User: The target is the FKBP-type domain of the bovine peptidyl-prolyl isomerase FKBP2: GDVLHMHYTGKLEDGTEFDSSLPQNQPFVFSLGTGQVIKGWDQGLLGMCEGEKRKLVIPSELGYGERGAPPKIPGGATLVFEVELLKIE

The starting design is an antibody Fv: VH: QVQLVQSGAEVKKPGSSVKVSCKASGGTFTNYLISWVRQAPGQGLEYLGEVDPGDGKINYNKKFKGRVTITADKSTSTAYMELSSLRSEDTAVYYCAREPLGYVIVDGEQMYWGQGTMVTVSS VL: DVVMTQSPLSLPVTLGQPASISCRSSQSVVNSDGDNDLNWFQQRPGQSPRRLIYKVPFRASGVPDRFSGSGSGTDFTLKISRVEAEDVGVYYCMQDLQEPYTFGQGTKLEIK

Predicted complex (target, then binder):
Amino acid sequence: GDVLHMHYTGKLEDGTEFDSSLPQNQPFVFSLGTGQVIKGWDQGLLGMCEGEKRKLVIPSELGYGERGAPPKIPGGATLVFEVELLKIE
Amino acid sequence: QVQLVQSGAEVKKPGSSVKVSCKASGGTFTNYLISWVRQAPGQGLEYLGEVDPGDGKINYNKKFKGRVTITADKSTSTAYMELSSLRSEDTAVYYCAREPLGYVIVDGEQMYWGQGTMVTVSS
Amino acid sequence: DVVMTQSPLSLPVTLGQPASISCRSSQSVVNSDGDNDLNWFQQRPGQSPRRLIYKVPFRASGVPDRFSGSGSGTDFTLKISRVEAEDVGVYYCMQDLQEPYTFGQGTKLEIK
């Protein structure tokens, strides 16, 4: 339920970047544990402290599953996120 | 559950302005792009512009630049489109639409549309 | 502006039969990643539009698999493998590569 302010970079297993908050220098803001974000984020960010950096390796069943989010995220893809928690509200 | 609820129908005189609201619920407002599209009676769809409420970046259809103002109010989760110097050919249904930004938002969210706002411009 | 031209503009179809709608753009809608910035929308009578296909050929979530998009560059097709009564409405292609984003004229699909 907490509102988190994050920076992140998302890549496929082969290192291909598909998304990042860093180019716009605009934190991504969302409510944790409410189903707003993929399951791997809702689970993987639990217990994070302000200022903490974390690497998430998200199997497809906690990401975009067999469908993926083509063209950038193929079906069955494992997602690798590097995240930084900037603020908890 | 995602909803975009637009303000009610308006009847306007030529030369005046109209401001249509689009209140979004479901998800965090700044994580979605809000776009505006209109449809004249019996006609097709025409893009007006869009706003990213997170960074405030706005893109306008240059056909309407100078007449269209698009804004977003994060505190009320509401986007606005204002069209000035109205002409009879601006008579249309005005739609807002929402789609996710980036690849963190829950899979299966689709582009969602408001119910439309009829704006009639007549003398 | 990129001009989007649809054919046919009116499409009467027998229930259960296939339907095919063409969309041509006045210039390529392929982005720098090699993806088609071409979408298909459906507008049922009295309703707001809904997206069926994004970045041809990808089907939006929740859209039945009887809808498919194909094509590349400037020449695109929407197909409905078996038309159902609920498919009645107007179909629009739309490019979102070059601002202003532009729609085709629409194709009205009706059951004959």

How does it sit?

Model: Every structure and outcome here is a computed prediction, not a laboratory measurement. Numbering is sequential along each chain; binder residues are marked heavy or light, and all others are the target's.

CDR-H3 places heavy Val104 in a pocket of Tyr8, Phe28, Val37, Trp41 and Phe81, while heavy Tyr103 lies against Phe18, Asp19, Ala69, Lys72 and Ile73. The other heavy loops reach Gln26, Phe28, Val29 and Gln36. The light chain meets the loop carrying Arg67, Pro70 and Pro71.

User: True or false: heavy D107G + light V56A + light E99F, at positions without steady target contact, would boost affinity.

Model: False; predicted affinity goes down. The new residues make no steady contact either, but heavy Val104 loses Val37 and heavy Ile105 loses its backbone hydrogen bond to Tyr64, suggesting an indirect effect on CDR-H3.

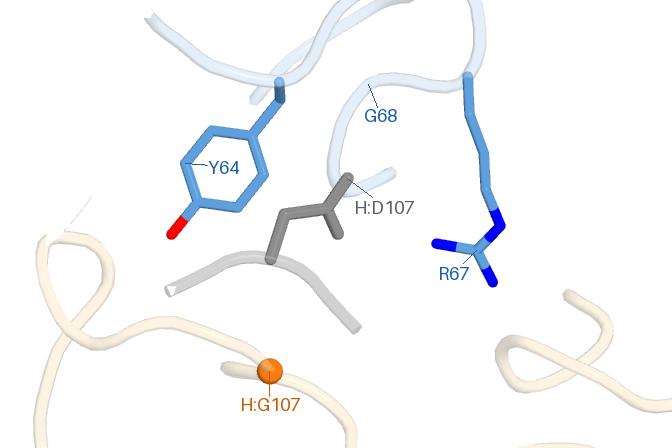
Heavy D107G near target Tyr64 and Arg67, with the old side chain gray, the new orange and the target blue. Each close-up shows one of several predicted models, with close polar atoms joined by dashes; the discussion ignores those that don't recur across predictions.

User: Heavy Gly27 grazes Gln36, heavy Val104 occupies the pocket, and light Tyr54 hydrogen-bonds to Pro70's backbone. Does heavy G27Y + heavy V104R + light Y54R leave binding better or worse?

Model: Far worse, by prediction, and no reliable pose emerges. Burying a charge among aromatic rings is plausibly costly, though any of the three could contribute.

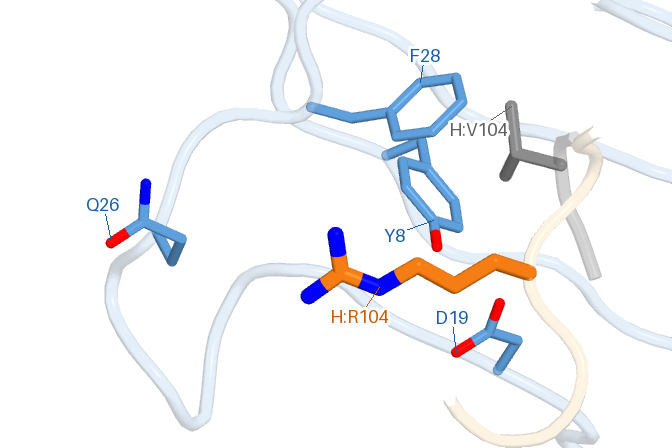
Heavy V104R near target Tyr8, Asp19 and Phe28, with the old binder overlaid on the new pose.

User: Light Phe58 rests on Pro70 and Pro71, light Arg59's backbone bonds to Arg67, and light Ser61 skims Arg67. Suppose light F58I + R59D + S61Y were present. Would this be a poorer binder?

Model: Yes, slightly poorer as modelled. The proline contacts and backbone bond survive, and light Tyr61 leans on Arg67, so the contacts don't explain the dip.

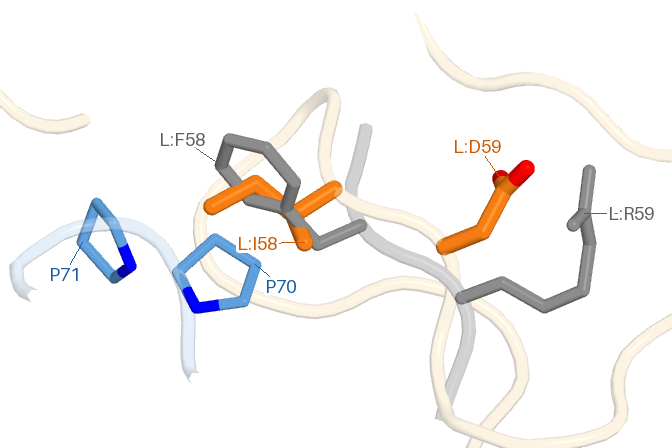
Light F58I and R59D with target Pro70 and Pro71.

User: Heavy Asp55 brushes Gln24 and Gln26, and heavy Gly102 brushes Asp19. Does heavy D55N + G102S + D107G push affinity up or down?

Model: Neither direction, the prediction suggests. Heavy Asn55 hydrogen-bonds to Gln26, and heavy Ser102 to Tyr8 and Asp19. Heavy Val104 loses Tyr8 and Val37, however, perhaps cancelling those gains.

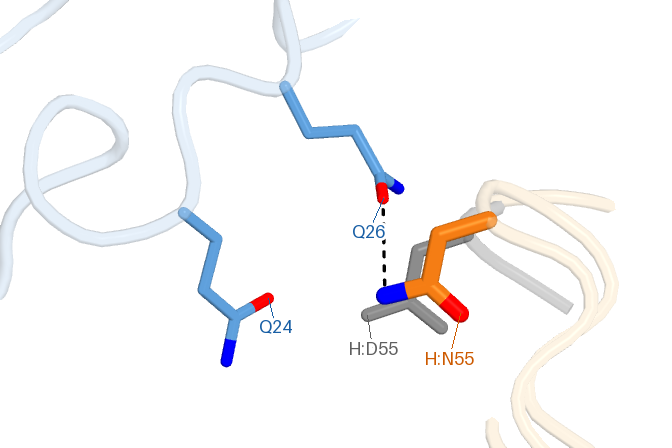
Heavy D55N beside target Gln24 and Gln26.

User: True or false: heavy D55N + light N36S + light F58N would raise affinity. Light Asn36 has no steady contact, while light Phe58 covers both prolines.

Model: False; computed affinity falls. Heavy Asn55 bonds to Gln24 and Gln26, but light Asn58 reaches only Pro70. A small polar amide probably covers proline rings less well than phenylalanine.

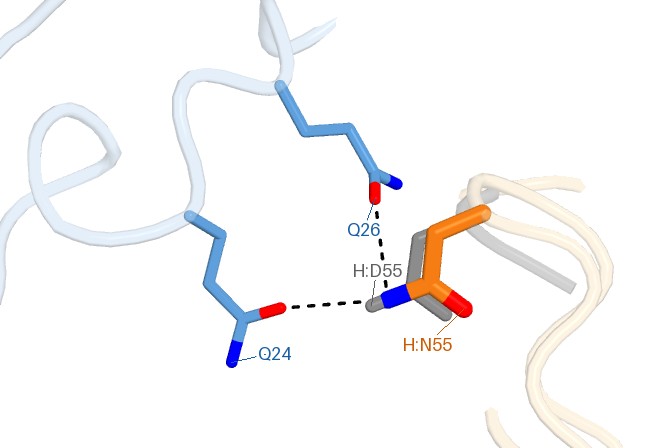
Heavy D55N with target Gln24 and Gln26.

User: Tell me whether heavy G102R + V104F, enlarging the glycine by Asp19 and the pocket valine, binds better or worse.

Model: Worse, as predicted. Heavy Phe104 keeps the pocket contacts and heavy Arg102 forms a salt bridge with Asp19, but heavy Tyr103 loses Phe18 and Asp19. The added bulk may crowd it aside.

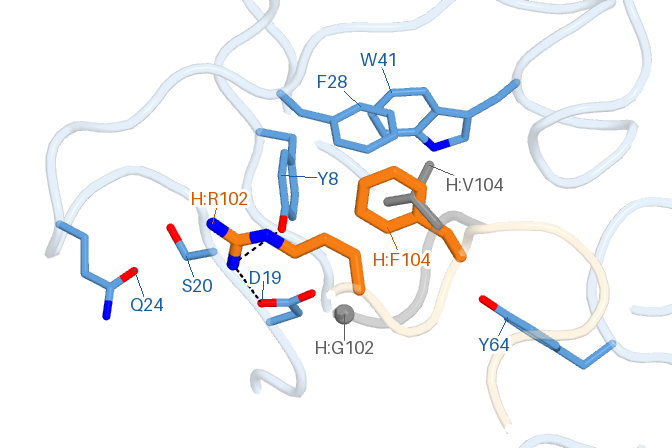
Heavy V104F and G102R among target Tyr8, Asp19, Phe28 and Trp41.

User: Light Ala60 and light Ser61 only graze Arg67. Suppose they change along with the pocket valine, in heavy V104Y + light A60Q + light S61Q. Is the binder poorer?

Model: Yes, it is predicted to be far poorer, with no dependable pose. Tyrosine may be too large for the pocket, although its effect isn't isolated.

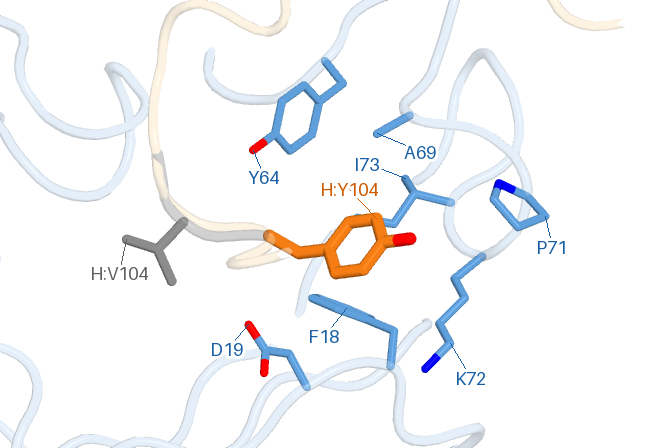
Heavy V104Y with target Phe18, Asp19 and Tyr64.

User: Heavy Val106 touches Gln36 and Val37 and shares a backbone hydrogen bond with Gln36. Does heavy V106P + heavy D107G + light E99F move affinity up or down?

Model: Up, in the prediction, making this the best design so far. Heavy Pro106 gives up that bond but nestles against Gln36, Val37 and Ile38, and its ring may stiffen the loop. The other two substitutions appear in an earlier, poorer variant, which points toward proline without proving it. All three carry forward.

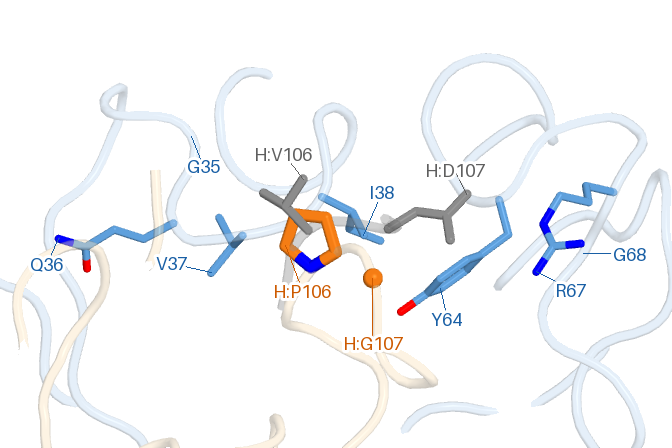
Heavy V106P and D107G near target Gln36, Val37, Ile38 and Tyr64.

User: True or false: adding heavy D55N + light D35L + light V56A would boost affinity. Heavy Asp55 now grazes Gln26, and light Asp35 lies against Pro71.

Model: False; predicted affinity drops sharply. Heavy Asn55 bonds to Gln26 and light Leu35 keeps Pro71, but light Lys55 loses Pro71 and heavy Glu109 loses a salt bridge with Arg67. Leucine may unsettle the fit around this loop.

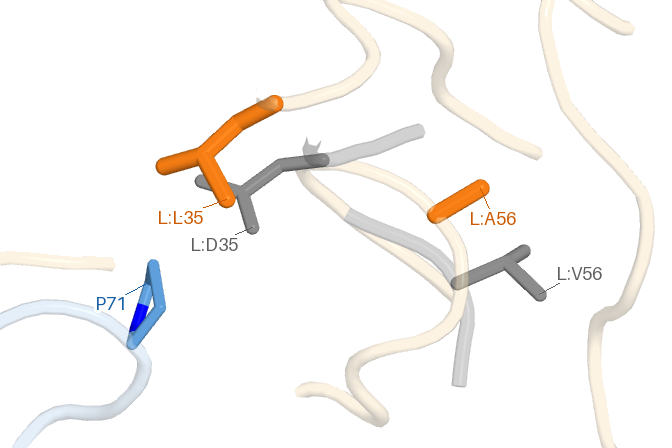
Light D35L and V56A with target Pro71.

User: Is binding better or worse with heavy P106R + light N31D + light N36S? The proline touches Gln36 through Ile38; neither asparagine has a steady partner.

Model: Far worse, as modelled. Heavy Arg106 gains a salt bridge with Asp42 and restores the Gln36 backbone bond, but heavy Val104 loses Phe81 and the Arg67 salt bridge breaks. The new polar contacts apparently cannot repay a less well seated loop.

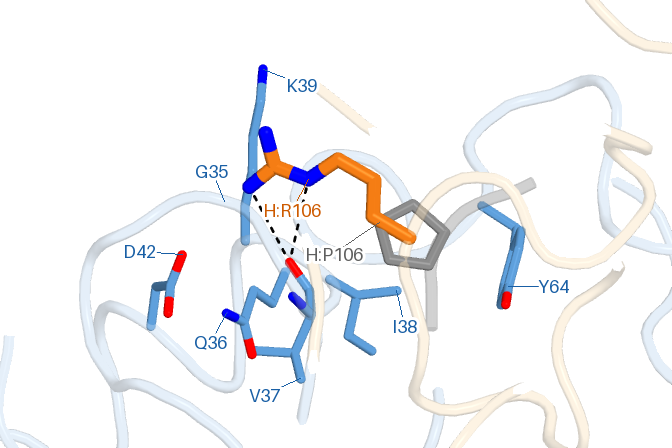
Heavy P106R near target Gln36, Val37 and Asp42.

User: Suppose heavy D55N + G102S + G107D were present, replacing residues that just brush Gln26, Asp19 and Tyr64, respectively. Would the binder be poorer?

Model: No, it is predicted to be better, and becomes the best design so far. Heavy Asn55's backbone bonds to Gln26, while heavy Ser102 bonds to Tyr8 and Asp19 and touches Phe28. This time heavy Val104 keeps its contacts, which may let the small hydroxyl's bonds pay off.

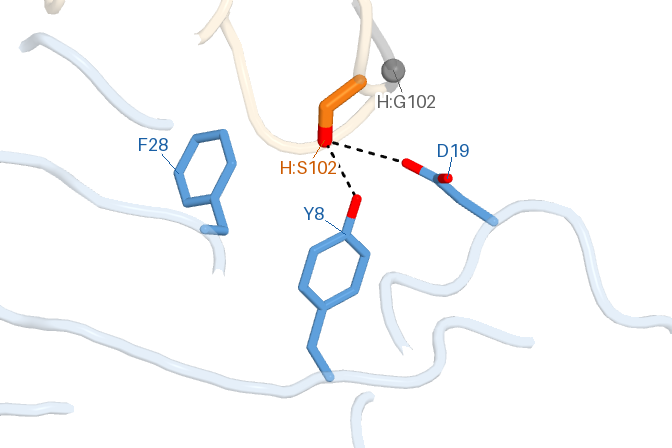
Heavy G102S among target Tyr8, Asp19 and Phe28.

User: Heavy Ile34 has no steady contact, unlike heavy Pro106 against Gln36 through Ile38. Which way does heavy I34N + P106A push affinity?

Model: Down, by prediction. Heavy Ala106 regains the Gln36 backbone bond but loses Ile38, and heavy Val104 loses Val37. That fits a shaping role for proline, though replacing the isoleucine could also disturb the antibody itself.

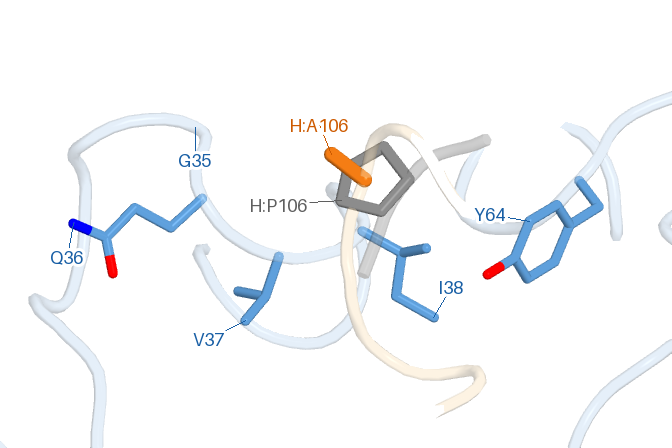
Heavy P106A beside target Gln36, Val37 and Ile38.

User: True or false: heavy G108V + light V56A would increase affinity. Heavy Gly108 barely reaches Tyr64, and light Val56 has no steady contact.

Model: True, predicted affinity goes up, and this is now the best design so far. Heavy Val108 sits against Tyr64, plausibly adding hydrophobic contact that glycine cannot. Light Ala56 carries forward too, still without steady contact.

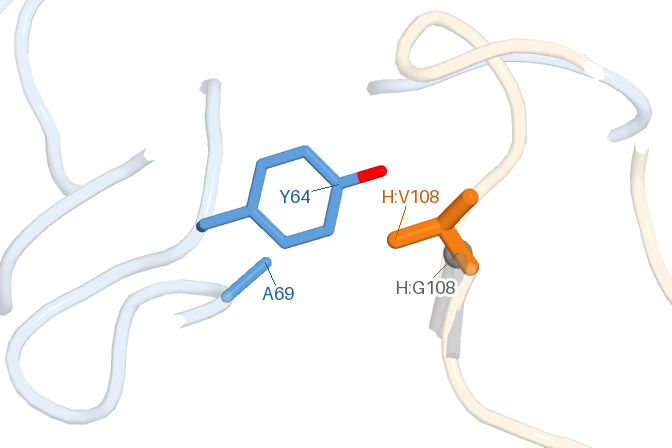
Heavy G108V near target Tyr64 and Ala69.

User: Heavy Thr28 hydrogen-bonds to Gln36, heavy Val104 holds the pocket, and heavy Asp107 skims Tyr64. Tell me whether heavy T28Q + V104F + D107W binds better or worse.

Model: Far worse, and the modelled pose shifts. Heavy Gln28 bonds to Ser31, heavy Trp107 lies on Phe28 and Gln36, and heavy Phe104 retains only Tyr8 and Phe28. Heavy Ser102 loses its hydrogen bonds. The large rings probably keep the loop from seating.

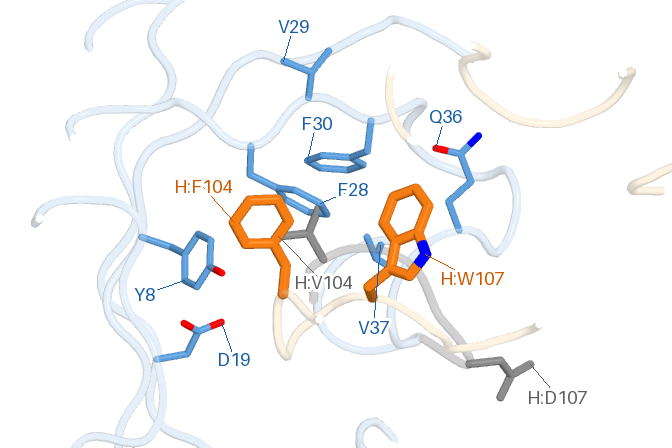
Heavy V104F and D107W near target Tyr8, Phe28 and Gln36, with the old binder overlaid on the new pose.

User: Suppose heavy D107G + light D35E + light A60V were present, at positions by Tyr64, Pro71 and Arg67. Would binding suffer?

Model: No, it is expected to be about as good, and the variant isn't kept. Light Glu35 forms a salt bridge with Lys72, and light Val60's backbone bonds to Arg67. Surface charge pairs may add little because water competes for them.

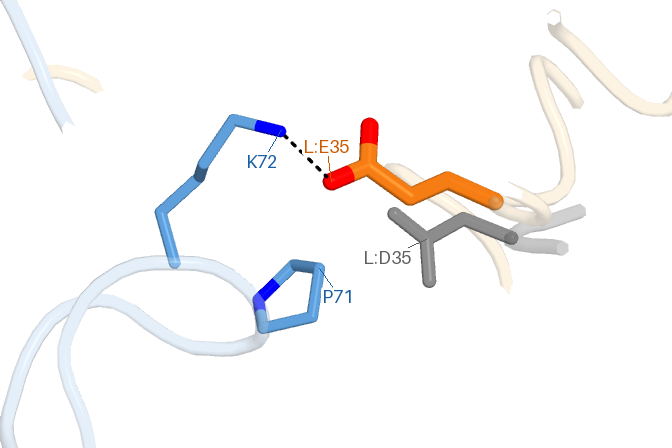
Light D35E with target Pro71 and Lys72.

User: Heavy Asn31 touches Phe28 and bonds to Val29's backbone; light Asp35 and light Phe58 meet the prolines. Does heavy N31V + light D35Y + light F58Y send affinity up or down?

Model: Down, as computed. Both tyrosines preserve the proline contacts, but heavy Val31 lacks the Val29 bond and heavy Glu109 loses its salt bridge. Those polar losses may be responsible.

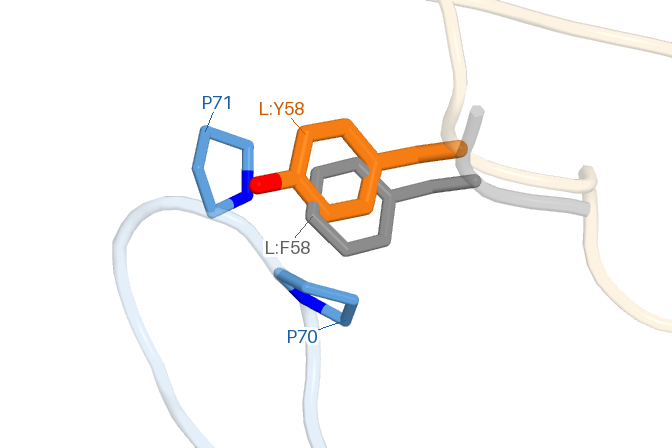
Light F58Y against target Pro70 and Pro71.

User: True or false: heavy G54Q + V104W, replacing a glycine that grazes Gln26 and the pocket valine, would boost affinity.

Model: False; predicted affinity falls steeply. Heavy Gln54 touches Gln26, but heavy Trp104 lies outside the pocket, on the surface heavy Tyr103 normally covers. Tryptophan seems too big to enter from this loop.

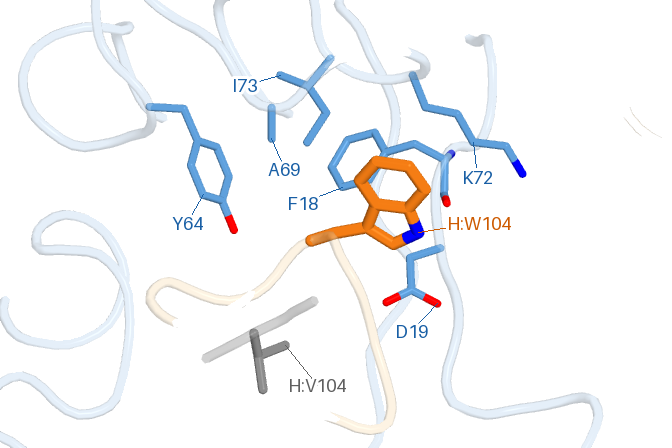
Heavy V104W near target Phe18, Asp19 and Ile73, with the old binder overlaid on the new pose.

User: Heavy Val108 touches Tyr64, and light Asp35 touches Pro71. Is heavy V108P + light D35Y better or worse?

Model: Neither; predicted binding looks about equal, so nothing carries forward. Heavy Pro108 contacts Tyr64 and Ala69, and light Tyr35 keeps Pro71. Heavy Asn55 gains bonds to Gln26 while heavy Ser102 loses its own, possibly an even trade.

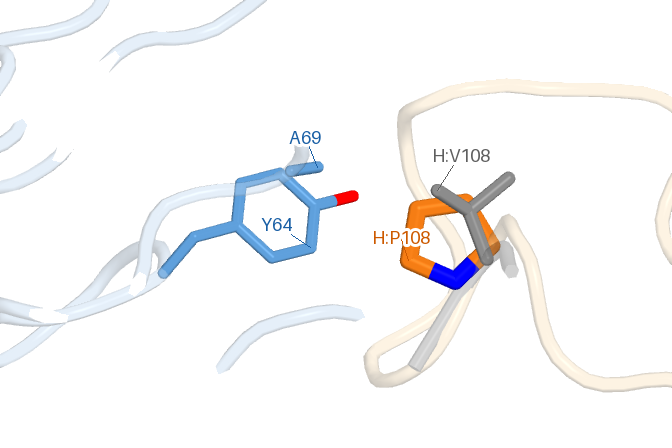
Heavy V108P beside target Tyr64 and Ala69.

User: Suppose heavy I34T + light D33E + light A60V were present. The isoleucine has no steady contact, the aspartate brushes Lys72, and the alanine brushes Arg67. Is the binder poorer?

Model: No, about as good in the prediction, and it isn't kept. Light Glu33 pairs with Lys72 and heavy Asp107 with Arg67, but light Arg59 loses its backbone bond. Again, extra salt bridges seem to bring little.

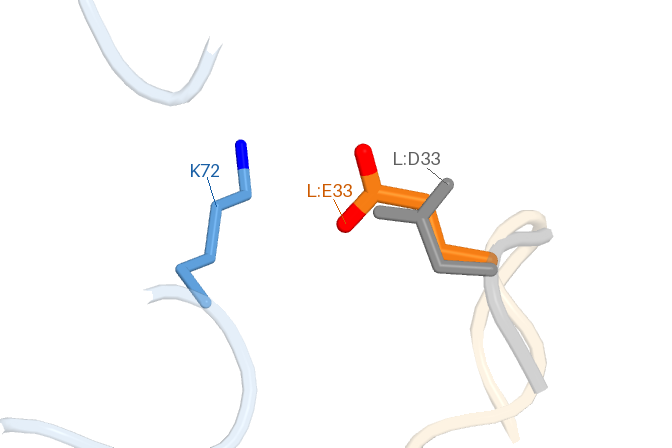
Light D33E with target Lys72.

User: Which design is best overall, and what does this target want?

Model: The best carries heavy D55N + G102S + V106P + G108V and light V56A + E99F: VH: QVQLVQSGAEVKKPGSSVKVSCKASGGTFTNYLISWVRQAPGQGLEYLGEVDPGNGKINYNKKFKGRVTITADKSTSTAYMELSSLRSEDTAVYYCAREPLSYVIPDVEQMYWGQGTMVTVSS VL: DVVMTQSPLSLPVTLGQPASISCRSSQSVVNSDGDNDLNWFQQRPGQSPRRLIYKAPFRASGVPDRFSGSGSGTDFTLKISRVEAEDVGVYYCMQDLQFPYTFGQGTKLEIK

It is predicted to bind far better than the start, with a confidently modelled interface.

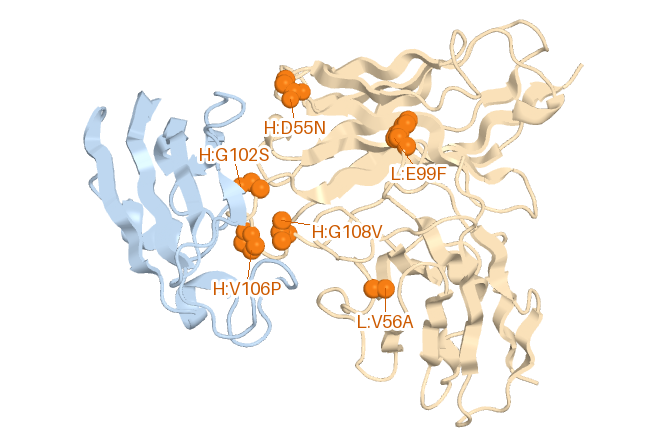
The final complex, with the target pale blue, the binder pale orange and side chains that differ from the start as orange spheres.

The predictions favor a well-seated CDR-H3, with compact, hydrophobic heavy Val104 in the aromatic pocket and heavy Tyr103's ring on the neighboring surface. Around them, they favor small, polar heavy Ser102 by Tyr8 and Asp19, heavy Pro106 against Val37 and Ile38, and a modest nonpolar side chain at heavy position 108 against Tyr64. These substitutions come in groups, so individual credit remains an inference.

At the rim, they favor keeping heavy Asn31's bond to Val29, heavy Glu109's salt bridge with Arg67, and light Tyr54 and light Phe58 against the prolines. They disfavor variants with arginine or aromatic rings at heavy position 104, and those that gain polar contacts at the expense of central packing.